# Editing a minibinder against CutA

Our target is the divalent-cation tolerance protein CutA from Sphingomonadaceae.

Target sequence: MSDIALLQTTFGTAEEAEAVARVLVEEGLAACVNVMASCTSIFHWKDAVQTEVETPVLFKTSMARALALRDRLIELHSYDLPMIELWPAAATEDGARWIEETLAR

Starting binder: SKRAELERVIRMMRIAIRILRNPESGKRKIKNPKALARLGRAILRLFRDLGIDDSDMSREERRVVREFFRAYREFLRRERRRRR

Co-folded model of the target and the binder:
């Protein structure tokens, strides 16, 4: 097993999610991105519980590019305070190799 | 290939046109217009780096590029006015 990096966030629309994901793949910062079906987000904001529909996105990249991906995602994300989670994950040797080869293109 | 890269950039432009022309669609947390400007700039940079001439694009591709530039310029103009 070799580590890859996973990064997760949500966007307000599927259109924004797809546009940002495509840019991050084209810039060589993410090898693969899953733009998921919408979710219901429930959270405190400005003294009330809010309910919003959001589009979750999972980015897959190398450990080496994880922080650059995070920083670029912060630049491109339209929220004032996007929640972004980053963690290492064990991948198969073939999966990790595919990630590395994809990013080296 | 340059053809495949162009097709990917054109697709990004088609999506971005809708976002730039209606940045307030749906209920949202406060949007950061600087992030939308950065997204448009990233797509412009990807297009410019291709080095593609008008003669290398189809009529439909040229239309999308022109529409993207117009939408992005209008977005930036609106943002400058809001900051005054």
């Amino acid at each position: 097993m070799s580590d890859i990096a996973l990064l997760q966030t949500t966007f307000g629309t599927a259109e924004e999610a797809e546009a940002v994901a495509r840019v991050l793949v084209e810039e060589g910062l993410a090898a693969c991105v899953n733009v998921m079906a919408s979710c219901t987000s429930i959270f405190h904001w400005k003294d009330a519980v809010q309910t919003e529909v959001e589009t979750p996105v999972l980015f897959k990249t190398s450990m080496a590019r994880a922080l650059a991906l995070r920083d670029r995602l912060i630049e491109l994300h339209s929220y004032d305070l996007p929640m972004i989670e980053l963690w290492p994950a064990a991948a198969t040797e073939d999966g990790a190799r595919w990630i590395e080869e994809t990013l080296a293109r | 290939s340059k053809r495949a890269e162009l097709e990917r950039v054109i697709r990004m432009m088609r999506i971005a046109i809708r976002i730039l022309r209606n940045p307030e669609s749906g209920k949202r947390k406060i949007k950061n217009p600087k992030a939308l400007a950065r997204l448009g700039r990233a797509i412009l940079r990807l297009f410019r780096d291709l080095g593609i001439d008008d003669s290398d694009m189809s009529r439909e591709e040229r239309r999308v590029v022109r529409e993207f530039f117009r939408a992005y310029r209008e977005f930036l103009r609106r943002e400058r006015r809001r900051r005054r």

Every structure and binding effect we discuss is predicted by computation, and none is measured.

## Round 1: Leu46Asn

We begin in the binder's second helix with Leu46Asn, replacing a leucine that rests against target Glu26. Predicted affinity goes sharply down, so the starting binder remains our working design. The variant cannot be placed reliably on the target, which leaves no new contacts to inspect. Plausibly, a short, polar amide is a poor substitute for leucine's nonpolar surface.

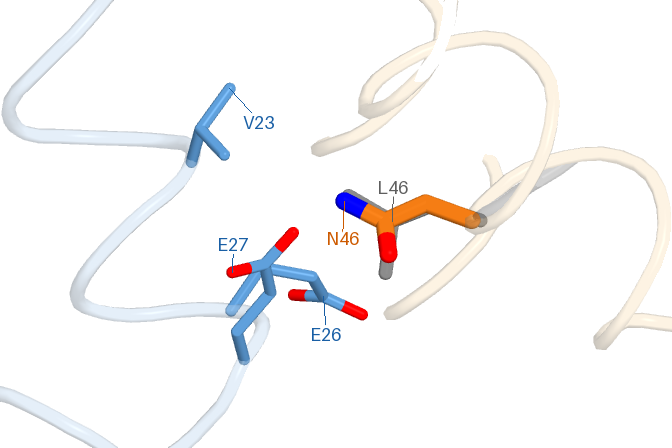
Binder edit Leu46Asn is shown with the old side chain in gray, the new one in orange, and target Val23, Glu26 and Glu27 in blue. Throughout, dashed lines are the polar contacts of just the one model drawn; a bond that most other predictions lack is treated as absent in the text.

## Round 2: Arg8Phe + Ile19Val + Ala35Val + Arg38Lys

Now we edit both helices at once. In the first, binder Arg8 forms a salt bridge with target Glu26, and Ile19 meets target Glu15 and Glu16. In the second, binder Ala35 touches target Leu76, and Arg38 hydrogen-bonds to the backbone of target Glu75.

Relative to the working design, the predicted interaction is far weaker, and we keep none of these edits. No dependable pose emerges. Losing the salt bridge may matter, but we cannot single out a cause.

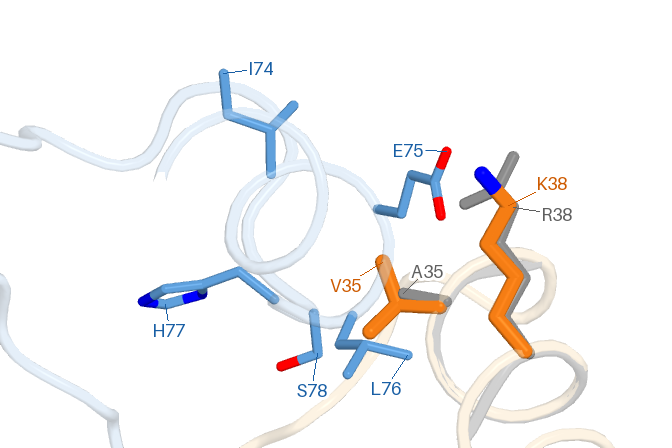
Ala35Val + Arg38Lys, laid onto the earlier design's pose, appear beside target Glu75, Leu76 and His77.

## Round 3: Arg18Lys

Arg18Lys keeps the positive charge at a first-helix position that pairs with target Glu15. This edit should leave binding about the same, so the working design stands. The lysine only grazes Glu15, suggesting that the original salt bridge contributes little.

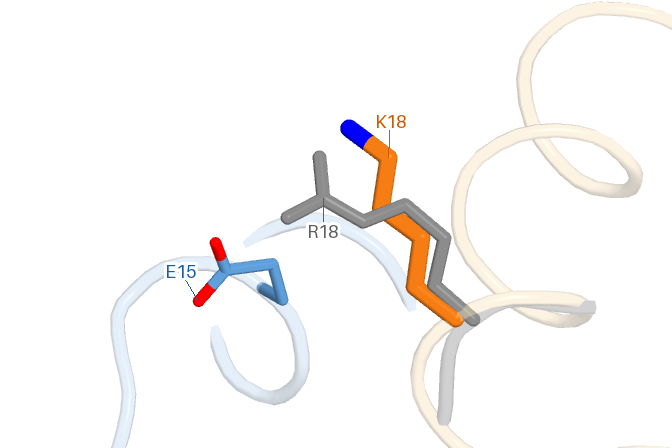
Arg18Lys is shown with target Glu15.

## Round 4: Met12Ile + Lys31Arg

Binder Met12, in the first helix, lies against target Arg22, Val23 and Glu26, while Lys31, in the binder's connecting loop, brushes target Ser78 and Asp80. Carrying both edits, the modelled complex appears more stable, and this becomes our working design.

Ile12 keeps target Arg22 and Val23, and Arg31 only skims target Ser78. Binder Arg8 settles against target Glu26, while binder Leu39 and Ile43 lose target Ala19 and Val23, respectively. A compact, less flexible isoleucine may suit this patch, though we cannot separate the edits.

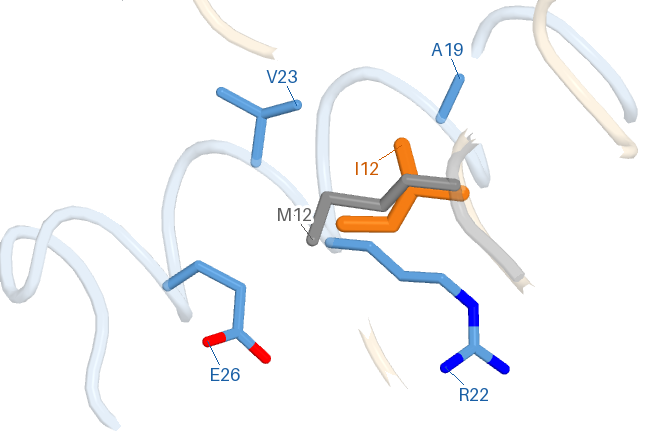
Met12Ile is shown among target Ala19, Arg22, Val23 and Glu26.

## Round 5: Lys29Met

Lys29Met removes the charge from a loop residue that pairs with target Glu54 and leans on target Tyr79. Predicted affinity is essentially unaltered, and we stay with lysine. Methionine keeps the tyrosine contact, and binder Arg31 gains a hydrogen bond to target Ser78, perhaps offsetting the lost salt bridge.

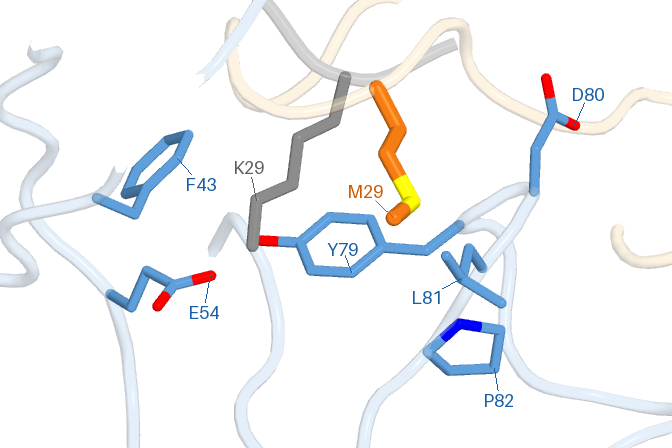
Lys29Met is shown near target Phe43, Glu54 and Tyr79.

## Round 6: Asn22Lys

Next, Asn22Lys changes a binder loop residue that has no lasting contact with the target. Predicted affinity goes up, and we carry the edit forward. The lysine makes only glancing contact with target Thr13 and Glu15, but its positive charge may suit that acidic neighbourhood. A close approach between like charges, binder Arg45 and target Arg72, also disappears, although that happens in round 5 without benefit.

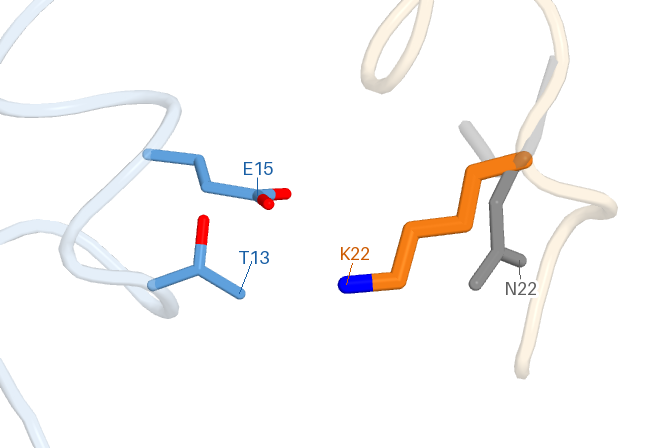
Asn22Lys is shown beside target Thr13 and Glu15.

## Round 7: Arg28Gln

Arg28, in the binder's loop, touches target Phe43 and Glu52, forms a salt bridge with target Glu54 and hydrogen-bonds to target Tyr79. Relative to the working design, Arg28Gln makes the predicted interaction neither stronger nor weaker, so arginine stays. Glutamine holds none of those partners, and the contacts do not explain why this costs so little.

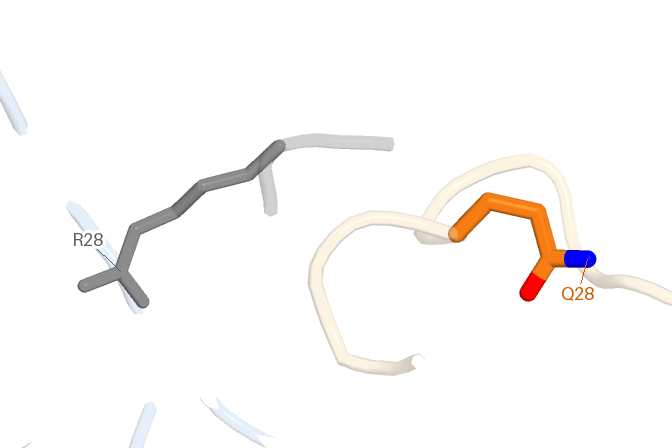
Arg28Gln is shown with the old binder laid onto the new pose and no target residue near enough to draw.

## Round 8: Ile30Asp + Ser55Gly

Both edits fall in binder loops. Ile30 lightly brushes target Ser78, Tyr79 and Asp80, and Ser55 has no regular partner. Adding the pair should make little difference to binding, and we leave it behind. Asp30 remains just as peripheral, which may be why its charge is tolerated near target Asp80. Binder Arg28 also picks up target Trp45.

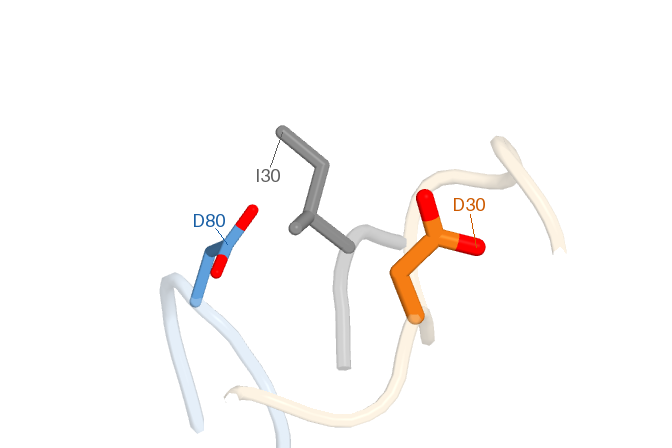
Ile30Asp is shown with target Asp80.

## Round 9: Leu46Arg

Leu46Arg puts a positive charge where the binder's leucine meets target Glu26. With this edit, the modelled complex appears far less stable, so we keep leucine. You might expect a salt bridge, but no reliable binding arrangement emerges. Taken with the asparagine result, this suggests that the position needs nonpolar packing.

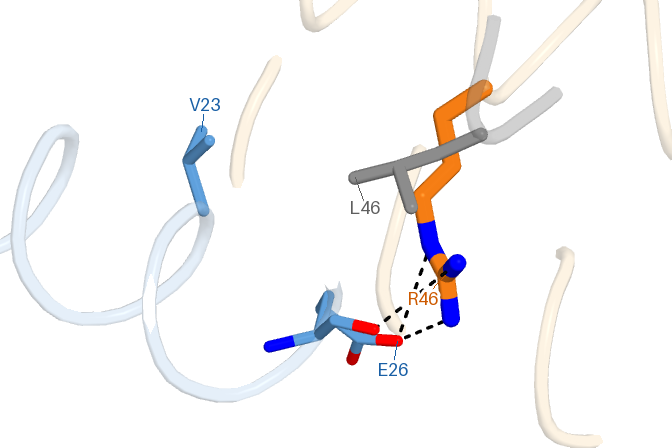
Leu46Arg is shown beside target Val23 and Glu26.

## Round 10: Glu5Arg + Leu36Phe + Leu50Ala + Asp56Glu

Of these binder residues, only Leu36 in the second helix consistently touches the target, at Ser78. Glu5 and Leu50 sit in the helices, and Asp56 in a loop. Predicted affinity is improved, and all four edits join the working design.

Phe36 spans target Glu16 and Ser78, Arg5 grazes target Glu26, and the other two stay out of contact. In the loop, binder Lys27 gains target Gly12 and a hydrogen bond to the backbone of target Val53, and binder Arg28 reaches target Trp45. Binder Arg11 loses its salt bridge to target Glu18. The broad aromatic ring may fill space that leucine leaves open, but the credit belongs to the group.

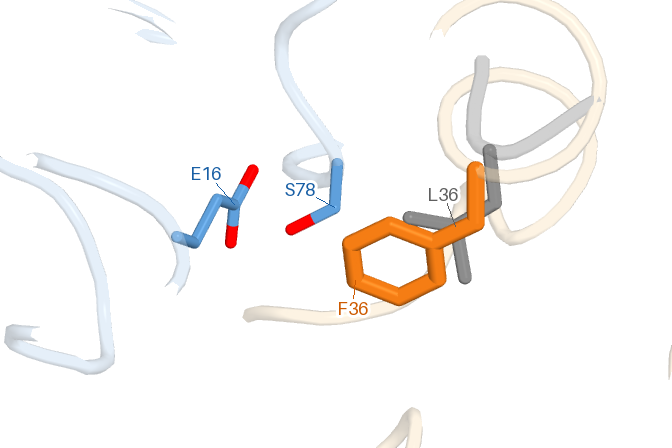
Leu36Phe is shown with target Glu16 and Ser78.

## Round 11: Ala35Ile

Ala35Ile enlarges a second-helix residue that sits against target Leu76, His77 and Ser78. Predicted affinity drops steeply, and alanine stays.

Isoleucine touches the same residues, but binder Asn32 loses its packing and backbone hydrogen bond with target Ser78, and binder Lys27 leaves target Gly12. A new salt bridge from binder Lys22 to target Glu15 evidently does not compensate. The added bulk probably pushes the neighbouring loop out of place.

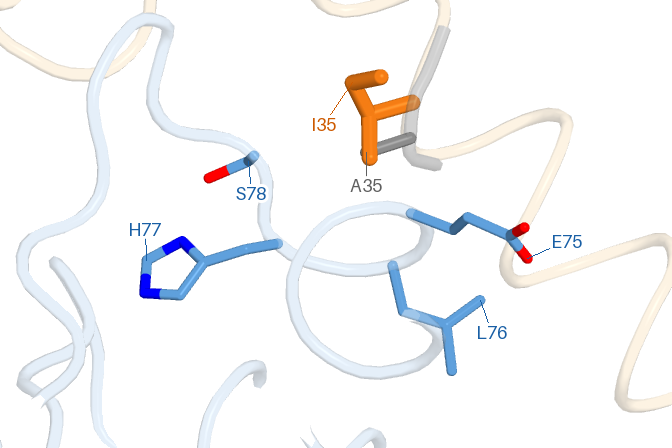
Ala35Ile is shown against target Leu76, His77 and Ser78.

## Round 12: Ile19Glu + Ala35Glu + Phe36Met + Leu46Val

Here we change four nonpolar binder residues. Ile19 meets target Glu15 and Glu16, Ala35 target Leu76 through Ser78, Phe36 target Glu16 and Ser78, and Leu46 target Val23 and Glu26.

Against the working design, the predicted interaction is much weaker, and we discard the set. With no trustworthy pose, we can only suspect charge repulsion at position 19, crowding at 35 or lost packing at the other two.

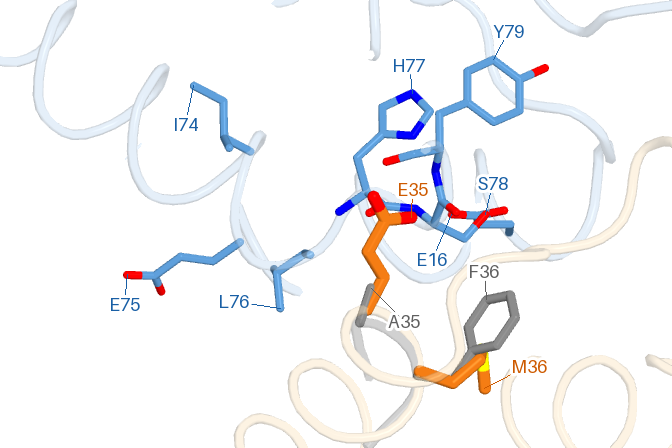
Ala35Glu + Phe36Met, laid onto the earlier design's pose, appear near target Glu16, Leu76, His77 and Ser78.

## Round 13: Arg38Asn

Binder Arg38 lies along target Glu75 and hydrogen-bonds to its backbone. Shortening it with Arg38Asn should leave binding much as it is, so the working design is unchanged.

Asparagine preserves that hydrogen bond, which may matter more here than length or charge. Elsewhere there is a trade: binder Asn32 gains a hydrogen bond to the backbone of target His77, while binder Leu39 loses target Val20 and Val23.

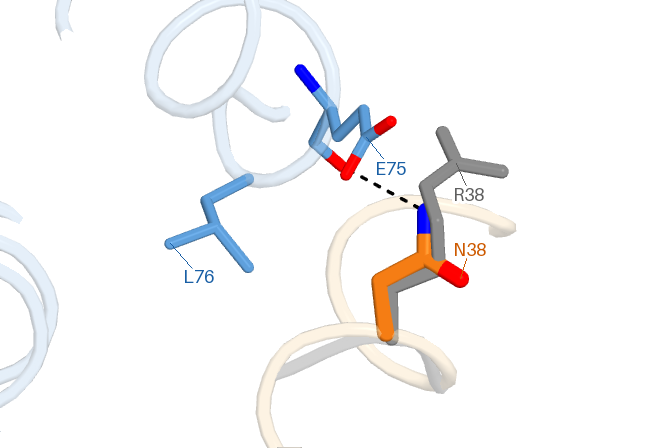
Arg38Asn is shown beside target Glu75 and Leu76.

## Round 14: Arg28Gln + Ala35Val

By now, binder Arg28 lies against target Trp45, hydrogen-bonds to target Gln50 and forms a salt bridge with target Glu52. Binder Ala35 still faces target Leu76 through Ser78. Carrying both edits, the modelled complex appears less stable, and we take neither.

Gln28 touches target Phe43 and Glu52 without the polar bonds. Val35 keeps alanine's neighbours, but binder Asn32 and Leu39 lose packing against target Ser78 and Val20, respectively. Crowding at 35 would fit round 11. However, Arg28 has changed partners since round 7, so its loss may now count too.

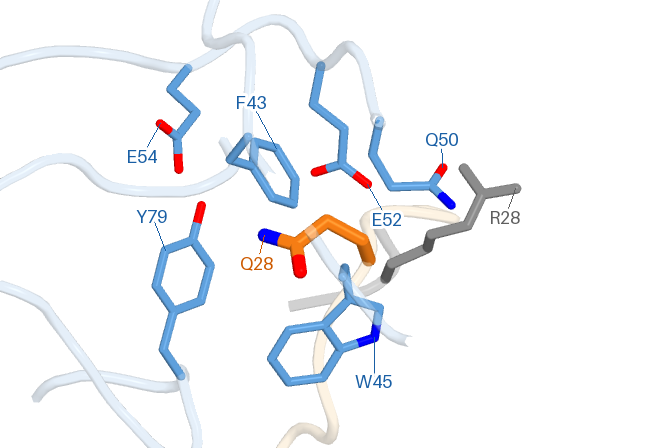
Arg28Gln is shown among target Phe43, Trp45, Gln50 and Glu52.

## Round 15: Arg38Phe + Arg45His

We replace two arginines in the binder's second helix. Arg38 bonds to the backbone of target Glu75, and Arg45 pairs with target Glu27 while sitting near target Arg72. Predicted affinity is compromised, so both arginines stay.

Phe38 touches Glu75, but its ring cannot donate the hydrogen bond, and His45 finds no stable partner. Binder Lys27 also loses target Gly12 and Val53, and binder Arg28 its hydrogen bond to target Gln50. The lost polar bonds are a likely cause, though either edit could be responsible.

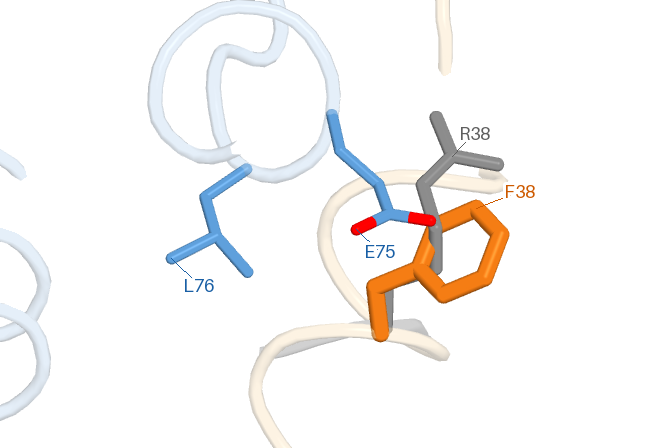
Arg38Phe is shown with target Glu75 and Leu76.

## Round 16: Ala35Asn

Ala35Asn offers a polar side chain where the binder's alanine meets target Leu76, His77 and Ser78. Predicted affinity goes down, and we retain alanine. Asparagine hydrogen-bonds to the backbone of His77 but gives up the other neighbours, and binder Arg38 loses its bond to target Glu75. Once again, a larger residue here seems to disturb the contacts around it.

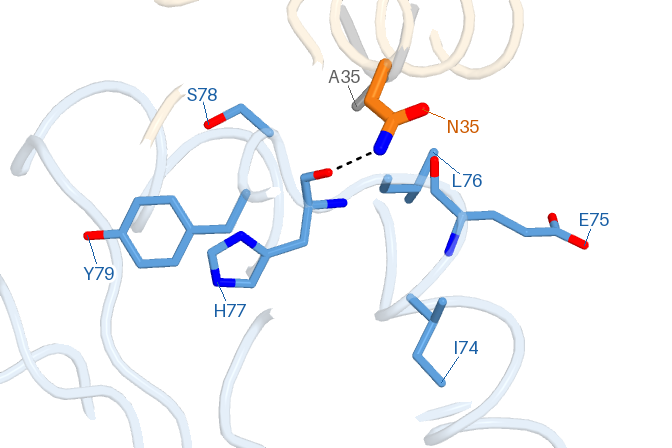
Ala35Asn is shown near target Glu75, Leu76, His77 and Ser78.

## Round 17: Arg8Val + Phe36Val

These edits shrink a side chain on each binder helix. Arg8 forms a salt bridge with target Glu26, and Phe36 covers target Glu16 and Ser78. Relative to the working design, the predicted interaction is far weaker, and we drop both.

Val8 still touches Glu26 but cannot pair with its charge, and Val36 hardly reaches Ser78. The binder's loop loses its round 10 gains, despite new salt bridges from binder Lys22 and Arg28 to target Glu15 and Glu54, respectively. Both lost charge and lost aromatic surface may contribute.

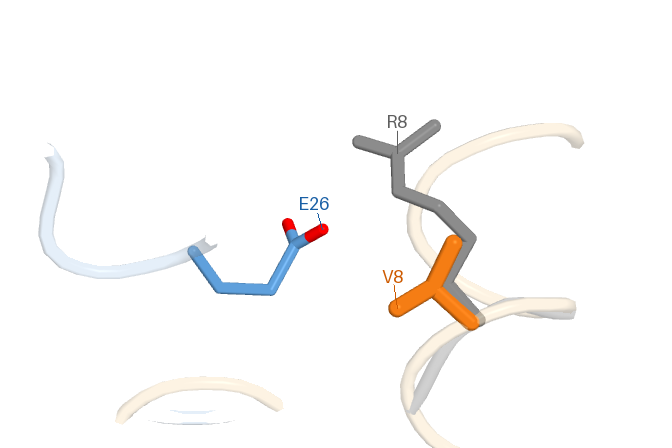
Arg8Val is shown with target Glu26.

## What this target wants

Our best design is the one from round 10, predicted to bind far better than the start. It carries Glu5Arg + Met12Ile + Asn22Lys + Lys31Arg + Leu36Phe + Leu50Ala + Asp56Glu.

Final binder: SKRARLERVIRIMRIAIRILRKPESGKRKIRNPKAFARLGRAILRLFRDAGIDDSEMSREERRVVREFFRAYREFLRRERRRRR

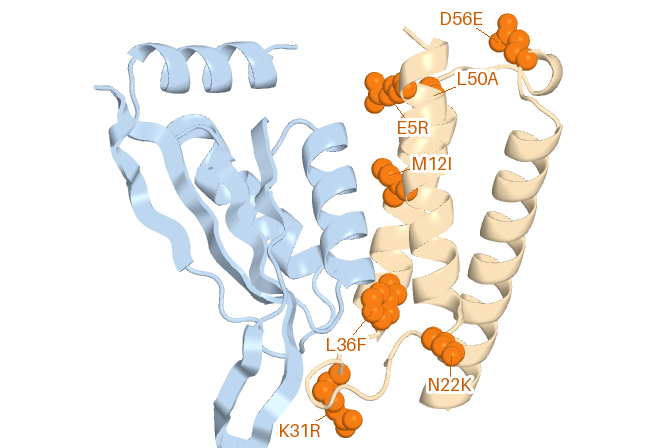
The final complex shows the target in pale blue, the binder in pale orange, and side chains that differ from the start as orange spheres.

So what do the predictions favor? First, a nonpolar face: binder Ile12, Ile15, Ile19, Leu39 and Leu46 lie along the target helix from Glu15 to Glu26. Beside target Leu76 through Ser78, they favor a small alanine at binder position 35, leaving room for the loop's backbone bonds to Ser78. Phenylalanine appears to suit position 36, though it is never tested alone.

Around that face, they favor positive charges near the target's glutamates. Binder Lys22 has the most direct support, while Arg8, Arg28, Lys29 and Arg45 form salt bridges, not all of which seem essential. Position 38 appears to want a hydrogen-bond donor for the backbone of target Glu75.

Above all, the predictions advise against enlarging binder Ala35 or making binder Leu46 polar or charged, even when a nearby target group seems to offer a new bond.